# Mutating a nanobody against a DUF3081 family protein

The starting design is a 125-residue nanobody that meets its target, a DUF3081 family protein, mainly through its CDR3 loop.

Target: MKNRLDVRMALRICDKTTRYGEKAGESYHLHGVTVEPLVDGYSVAVQDAQSKLLLQFHNRYQLDSEDEQAMTQFLQRLEWIDQHY

Starting nanobody: EVQLLESGGGLVQPGGSLRLSCAASGRTSSNYAMGWFRQAPGKGREFVATIRLSDGSTYYGDSVKGRFTISRDNSKNTAYLQMNSLRAEDTAVYYCAASPTSILEPNKDFLYPYWGQGTQVTVSS

Numbering is sequential along each chain, not by an antibody scheme. All structures and binding outcomes here are computed rather than measured.

CDR3 lies along a helical stretch of the target, from Arg8 to Tyr20, where binder Glu105 forms a salt bridge with target Arg19. The loop also reaches the target's strand residues Pro37 and Val44 and its loop residue His58. From the nanobody framework, Arg45 and Trp115 rest against target Tyr42.

Each step mutates the incumbent, the best design so far, and is judged against it. Mutations lie in CDR3 unless noted.

## Step 1: P100Y and S102Y

Q: Do P100Y and S102Y leave affinity intact?

A: No, predicted affinity drops sharply. Binder Pro100 sits against target Arg8 and Leu11, while binder Ser102 grazes target Asp15. The variant cannot be placed reliably; two bulky rings may crowd the helix.

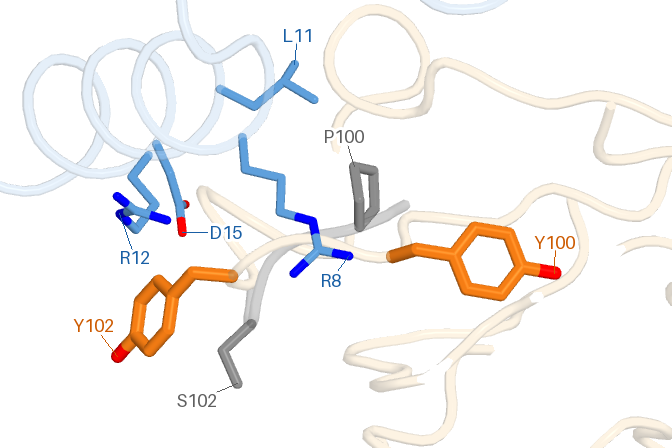
P100Y and S102Y beside target Arg8, Leu11 and Asp15, with old side chains gray, new ones orange and target residues blue. Here and below, any dashes link polar atoms that lie close in one sampled model; the text goes by what most predictions agree on, which may be fewer bonds.

## Step 2: Y32N and F110Y

Q: Will the target be bound less tightly after Y32N and F110Y?

A: Yes, much less tightly, by prediction. Binder Tyr32, in CDR1, only brushes target Arg8, whereas binder Phe110 covers target Pro37 and Val44. The new contacts are uncertain, but burying a hydroxyl on that nonpolar patch could be costly.

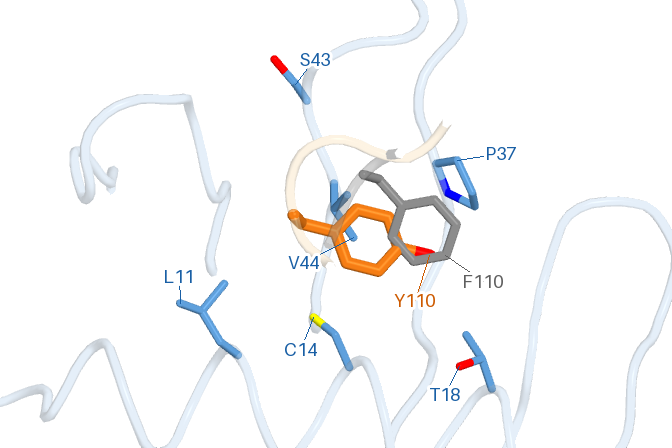
F110Y near target Pro37 and Val44.

## Step 3: L104V and L111F

Q: Are L104V and L111F positive, negative or null for affinity?

A: Strongly negative, as modelled. Binder Leu104 lies against target Asp15, Arg19 and Tyr20, and binder Leu111 against target Cys14 and Asp15. Both replacements stay hydrophobic, yet no dependable complex emerges, suggesting that shape matters.

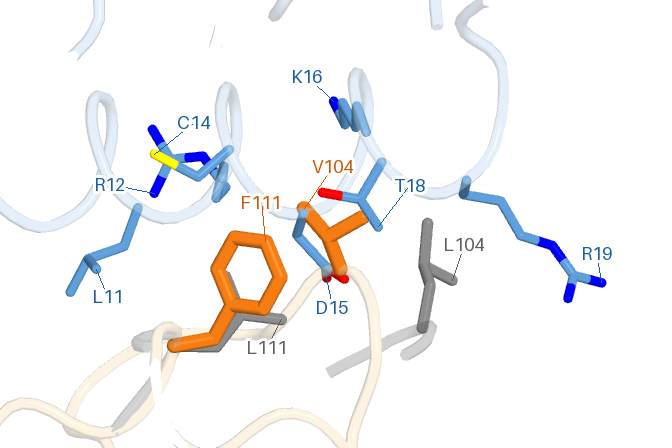
L104V and L111F beside target Cys14, Asp15 and Arg19.

## Step 4: T101D and F110Y

Q: Would T101D and F110Y strengthen the nanobody's grip?

A: No, the predicted grip weakens greatly, and the placement becomes uncertain. Binder Thr101 skims target Leu11 and Arg12. Aspartate might be repelled by nearby target Asp15, while tyrosine again brings a hydroxyl to the nonpolar strand patch.

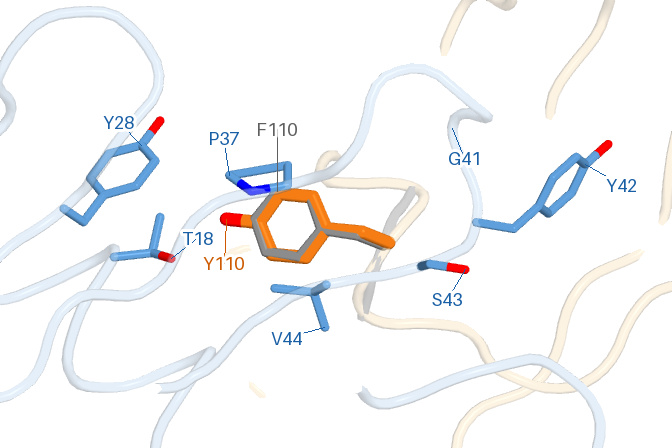
F110Y with target Tyr28, Pro37 and Val44.

## Step 5: P100S, L104G and K108L

Q: Which direction does binding move with P100S, L104G and K108L?

A: Steeply downward, in the prediction. All three original residues touch the helix, binder Lys108 at target Thr18. Glycine removes the side chain that meets target Arg19 and Tyr20, and losing proline may loosen the loop, though no trustworthy structure confirms this.

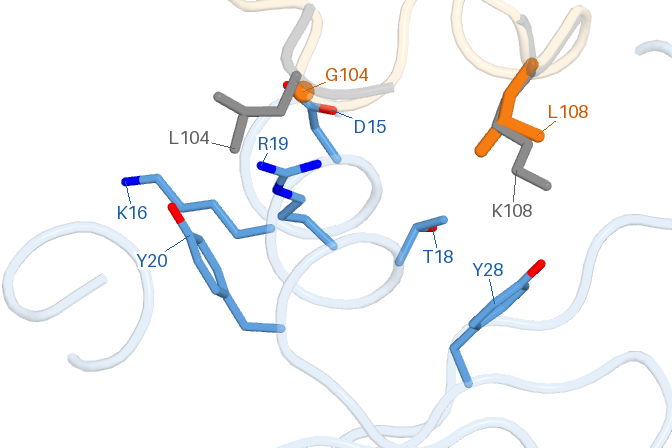
L104G and K108L near target Thr18, Arg19 and Tyr20.

## Step 6: S102D and Y114F

Q: Do S102D and Y114F compromise recognition of the target?

A: No, predicted recognition improves, and this variant becomes the incumbent. Binder Phe114 keeps tyrosine's contact with target His58 and adds target Asn59. Binder Asp102, like the serine, hardly reaches target Asp15. The ring may settle better without its hydroxyl, but neither mutation is tested alone.

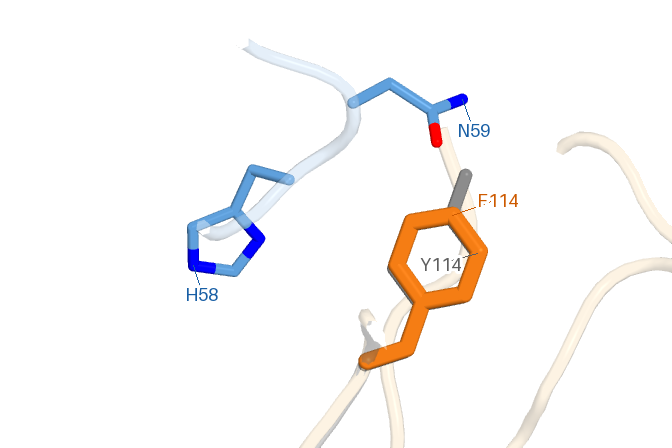
Y114F beside target His58 and Asn59.

## Step 7: F110L and L111Q

Q: Does affinity survive F110L and L111Q intact?

A: No, computed affinity falls a long way, leaving no clear binding geometry. Leucine offers target Pro37 and Val44 less surface than phenylalanine, and polar glutamine may be a poor substitute for leucine against target Cys14.

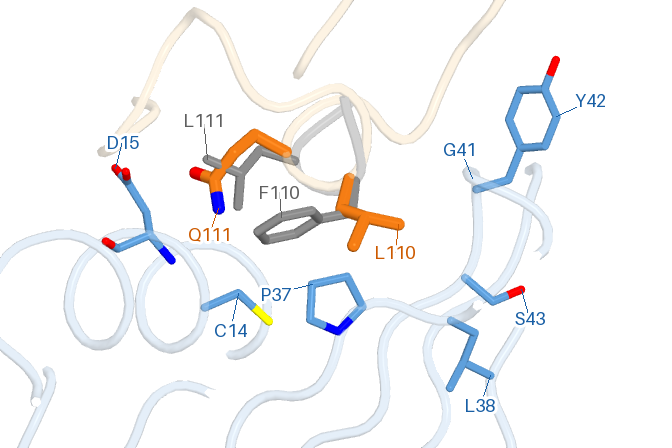
F110L and L111Q near target Cys14, Asp15 and Pro37.

## Step 8: T101I, D102S and I103P

Q: Is the target held less tightly after T101I, D102S and I103P?

A: No, it is predicted to be held more tightly, and all three are carried forward. In the outgoing incumbent, Thr101 rests on target Arg12 alone; isoleucine spans target Arg8, Leu11, Arg12 and Asp15. Binder positions 102, now serine again, and 103 still just graze target Asp15. Isoleucine plausibly suits the helix's leucine and the carbon stems of its arginines, while proline may stiffen the loop. Their shares cannot be separated.

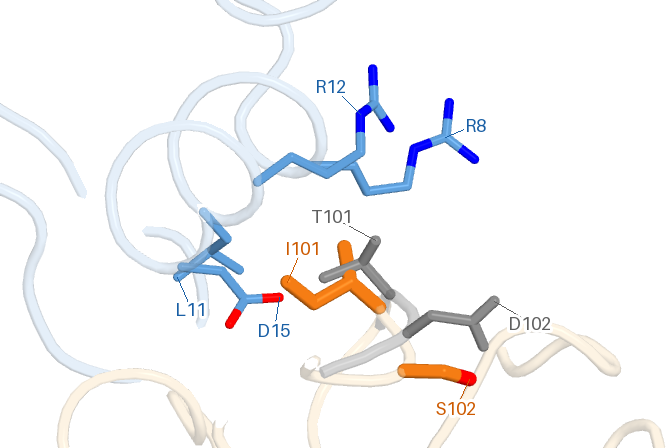
T101I and D102S beside target Arg8, Leu11, Arg12 and Asp15.

## Step 9: P113W and F114Y

Q: How do P113W and F114Y rate for affinity: positive, negative or null?

A: Negative, by a wide predicted margin. Binder Pro113 touches target Leu11 and shares a backbone hydrogen bond with target His58. The variant's geometry is unresolved. Since the starting design accommodates Tyr114, the bulky tryptophan is the likelier problem.

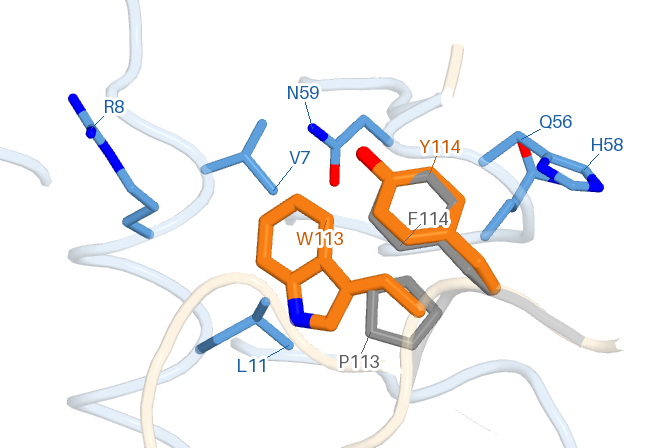
P113W and F114Y near target Leu11, His58 and Asn59.

## Step 10: S99A, I101F and L104I

Q: Would S99A, I101F and L104I tighten the hold on the target?

A: No, the modelled hold is far weaker, with no convincing fit. Binder Ser99 makes no lasting contact, but Ile101 and Leu104 both lie on the target helix. A larger ring or a shifted branch point could spoil that packing.

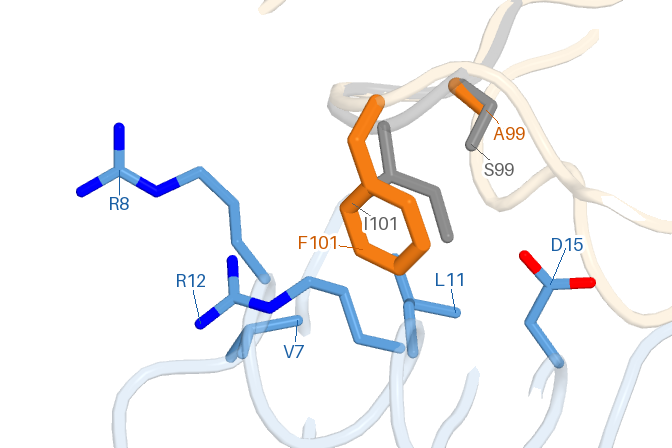
S99A and I101F with target Arg8, Leu11 and Arg12.

## Step 11: P100Y, F110I and L111F

Q: Which way does binding go with P100Y, F110I and L111F?

A: Far downward, as computed. The mutations reshape the residues facing target Arg8 and Leu11, Pro37 and Val44, and Cys14 and Asp15, respectively. Without a reliable complex, the contacts cannot say which matters most.

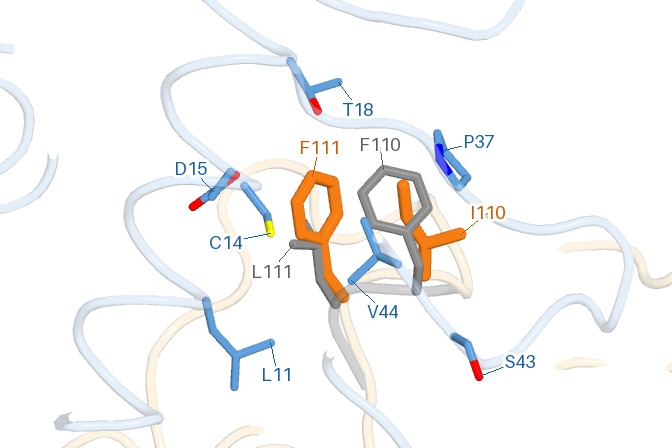
F110I and L111F beside target Cys14, Pro37 and Val44.

## Step 12: S99A and F110Y

Q: Is recognition compromised by S99A and F110Y?

A: Yes, predicted recognition suffers badly, and no credible placement is found. Binder Ser99 has no steady partner on the target, so suspicion returns to a hydroxyl near target Pro37 and Val44. Alanine could also alter the loop's shape.

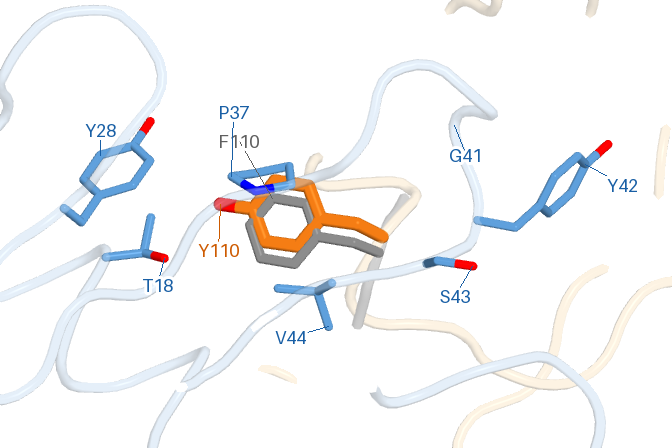
F110Y near target Pro37, Tyr42 and Val44.

## Step 13: L111I and P113E

Q: Do L111I and P113E preserve affinity?

A: No, expected affinity is much lower, and the new contacts are unclear. Isoleucine branches closer to the backbone and may fit less well against target Cys14 and Asp15. Glutamate puts a charge where proline meets nonpolar target Leu11.

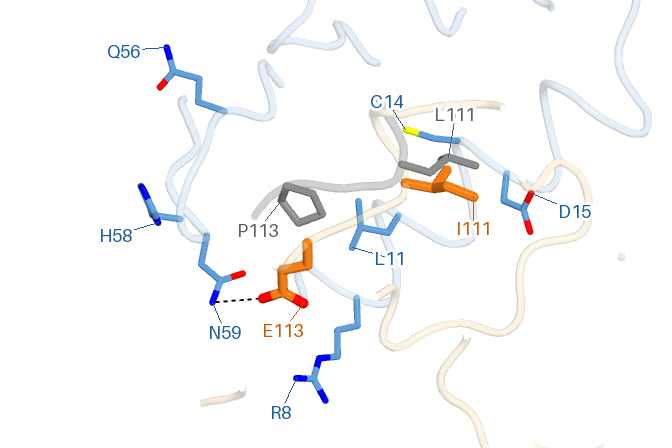
L111I and P113E with target Leu11, Cys14 and His58.

## Step 14: I101V and P113S

Q: Will I101V and P113S loosen binding?

A: Yes, predicted binding is far looser, with no settled arrangement. Valine trims a side chain that spans the target helix. Serine frees a backbone that proline may hold ready for its hydrogen bond to target His58.

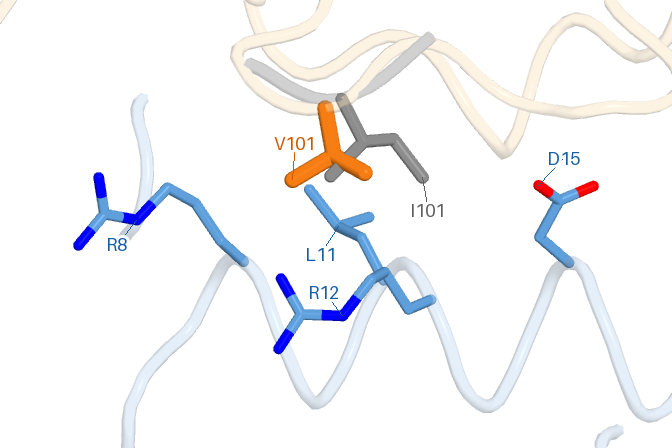
I101V beside target Arg8, Leu11, Arg12 and Asp15.

## Step 15: F110R and P113I

Q: Is the effect of F110R and P113I on affinity positive, negative or null?

A: Heavily negative, the prediction says. Arginine brings charge to the hydrophobic site at target Pro37 and Val44, and isoleucine removes the rigid ring beside target Leu11. Either could explain why the variant finds no dependable position.

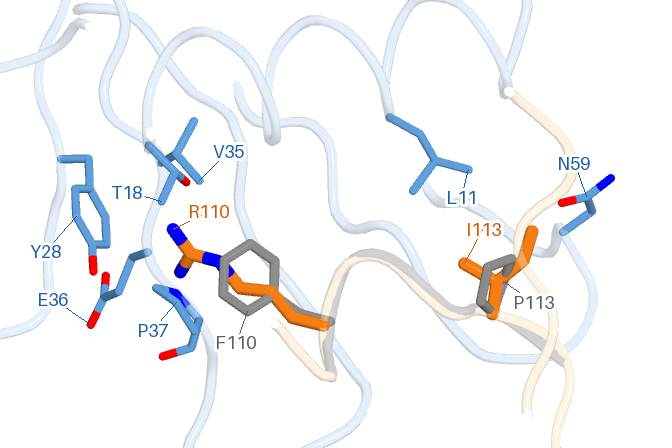
F110R and P113I near target Leu11, Pro37 and Asn59.

## Step 16: L111K and P113E

Q: Would L111K and P113E give a firmer grip?

A: No, the computed grip is much weaker. Two nonpolar residues, one against target Cys14 and one against target Leu11, become charged. Lysine could in principle pair with target Asp15, but no reliable structure supports that, and burying charges is probably expensive.

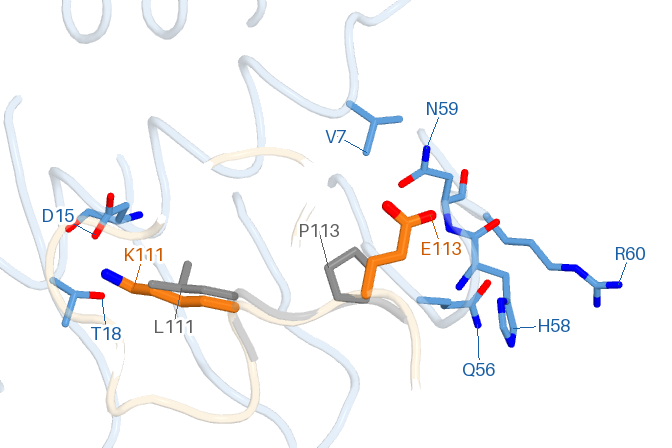
L111K and P113E with target Asp15, His58 and Asn59.

## Step 17: L104W and F114S

Q: Where does binding move with L104W and F114S?

A: Sharply downward, by prediction. The incumbent's Leu104 nestles against the helix, its backbone hydrogen-bonded to target Asp15 and Arg19. Tryptophan may be too large there, while serine gives up the ring against target His58 and Asn59. The variant's own contacts remain undetermined.

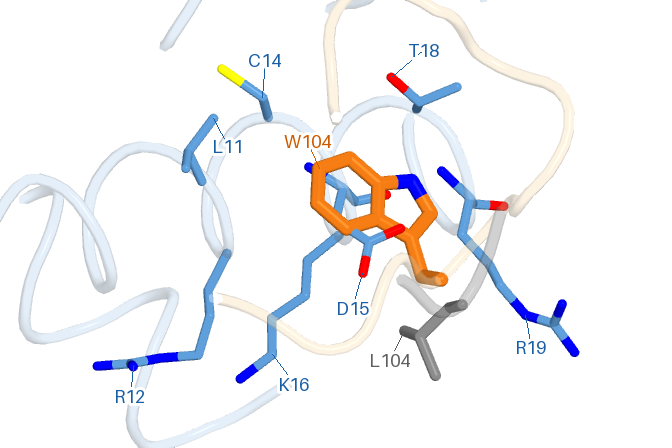
L104W beside target Asp15, Lys16 and Arg19.

## Step 18: P100N and F114E

Q: Do P100N and F114E impair recognition?

A: No, modelled recognition improves, giving a new incumbent. Binder Asn100 loses proline's contact with target Leu11 but stays against target Arg8, gaining a backbone hydrogen bond to it and a hydrogen bond to target Asn59. Binder Glu114 lets go of that asparagine but keeps touching target His58 and now hydrogen-bonds to it.

Elsewhere, binder Tyr32, Leu111 and Pro113 gain contacts with target Arg8, Leu11 and Asn59, respectively. This polar edge seems to reward hydrogen-bonding partners while neighbors take over the packing, though the credit belongs to the pair.

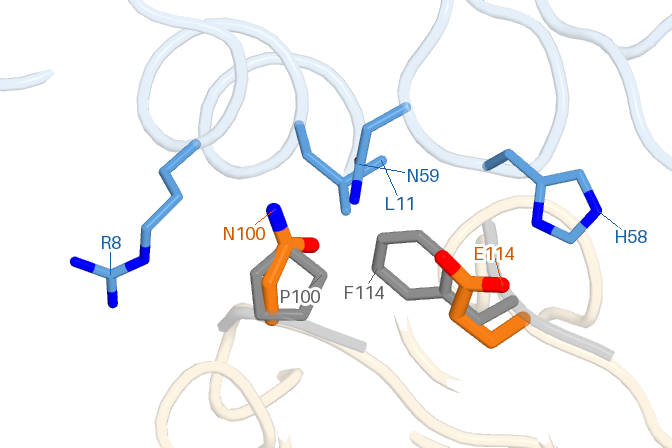
P100N and F114E near target Arg8, Leu11, His58 and Asn59.

## The overall best design

The design from step 18 is predicted to be far better than the start. It carries P100N, T101I, I103P and Y114E.

Final nanobody: EVQLLESGGGLVQPGGSLRLSCAASGRTSSNYAMGWFRQAPGKGREFVATIRLSDGSTYYGDSVKGRFTISRDNSKNTAYLQMNSLRAEDTAVYYCAASNISPLEPNKDFLYPEWGQGTQVTVSS

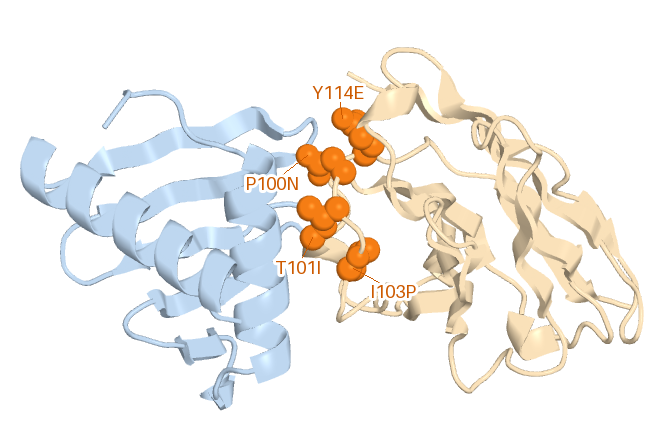
The whole final complex, with the target pale blue, the binder pale orange and side chains that differ from the start as orange spheres.

## What this target wants from a binder

The predictions favor a closely fitted nonpolar core: binder Ile101, Leu104 and Leu111 along the helix, Phe110 on the target's Pro37 and Val44, and Pro113 between the target's Leu11 and His58. At the polar edge, they favor binder Asn100 and Glu114 together, hydrogen-bonding to target Arg8, His58 and Asn59. Binder Glu105, Arg45 and Trp115 also carry the interface, but no step tests alternatives.

They disfavor disturbing binder positions 104, 110, 111 and 113, whether with charge, bulk or a seemingly conservative swap. Every variant that does so fares far worse, although each carries several mutations, so individual blame remains an inference. The predicted gains come from keeping those residues and adjusting their neighbors.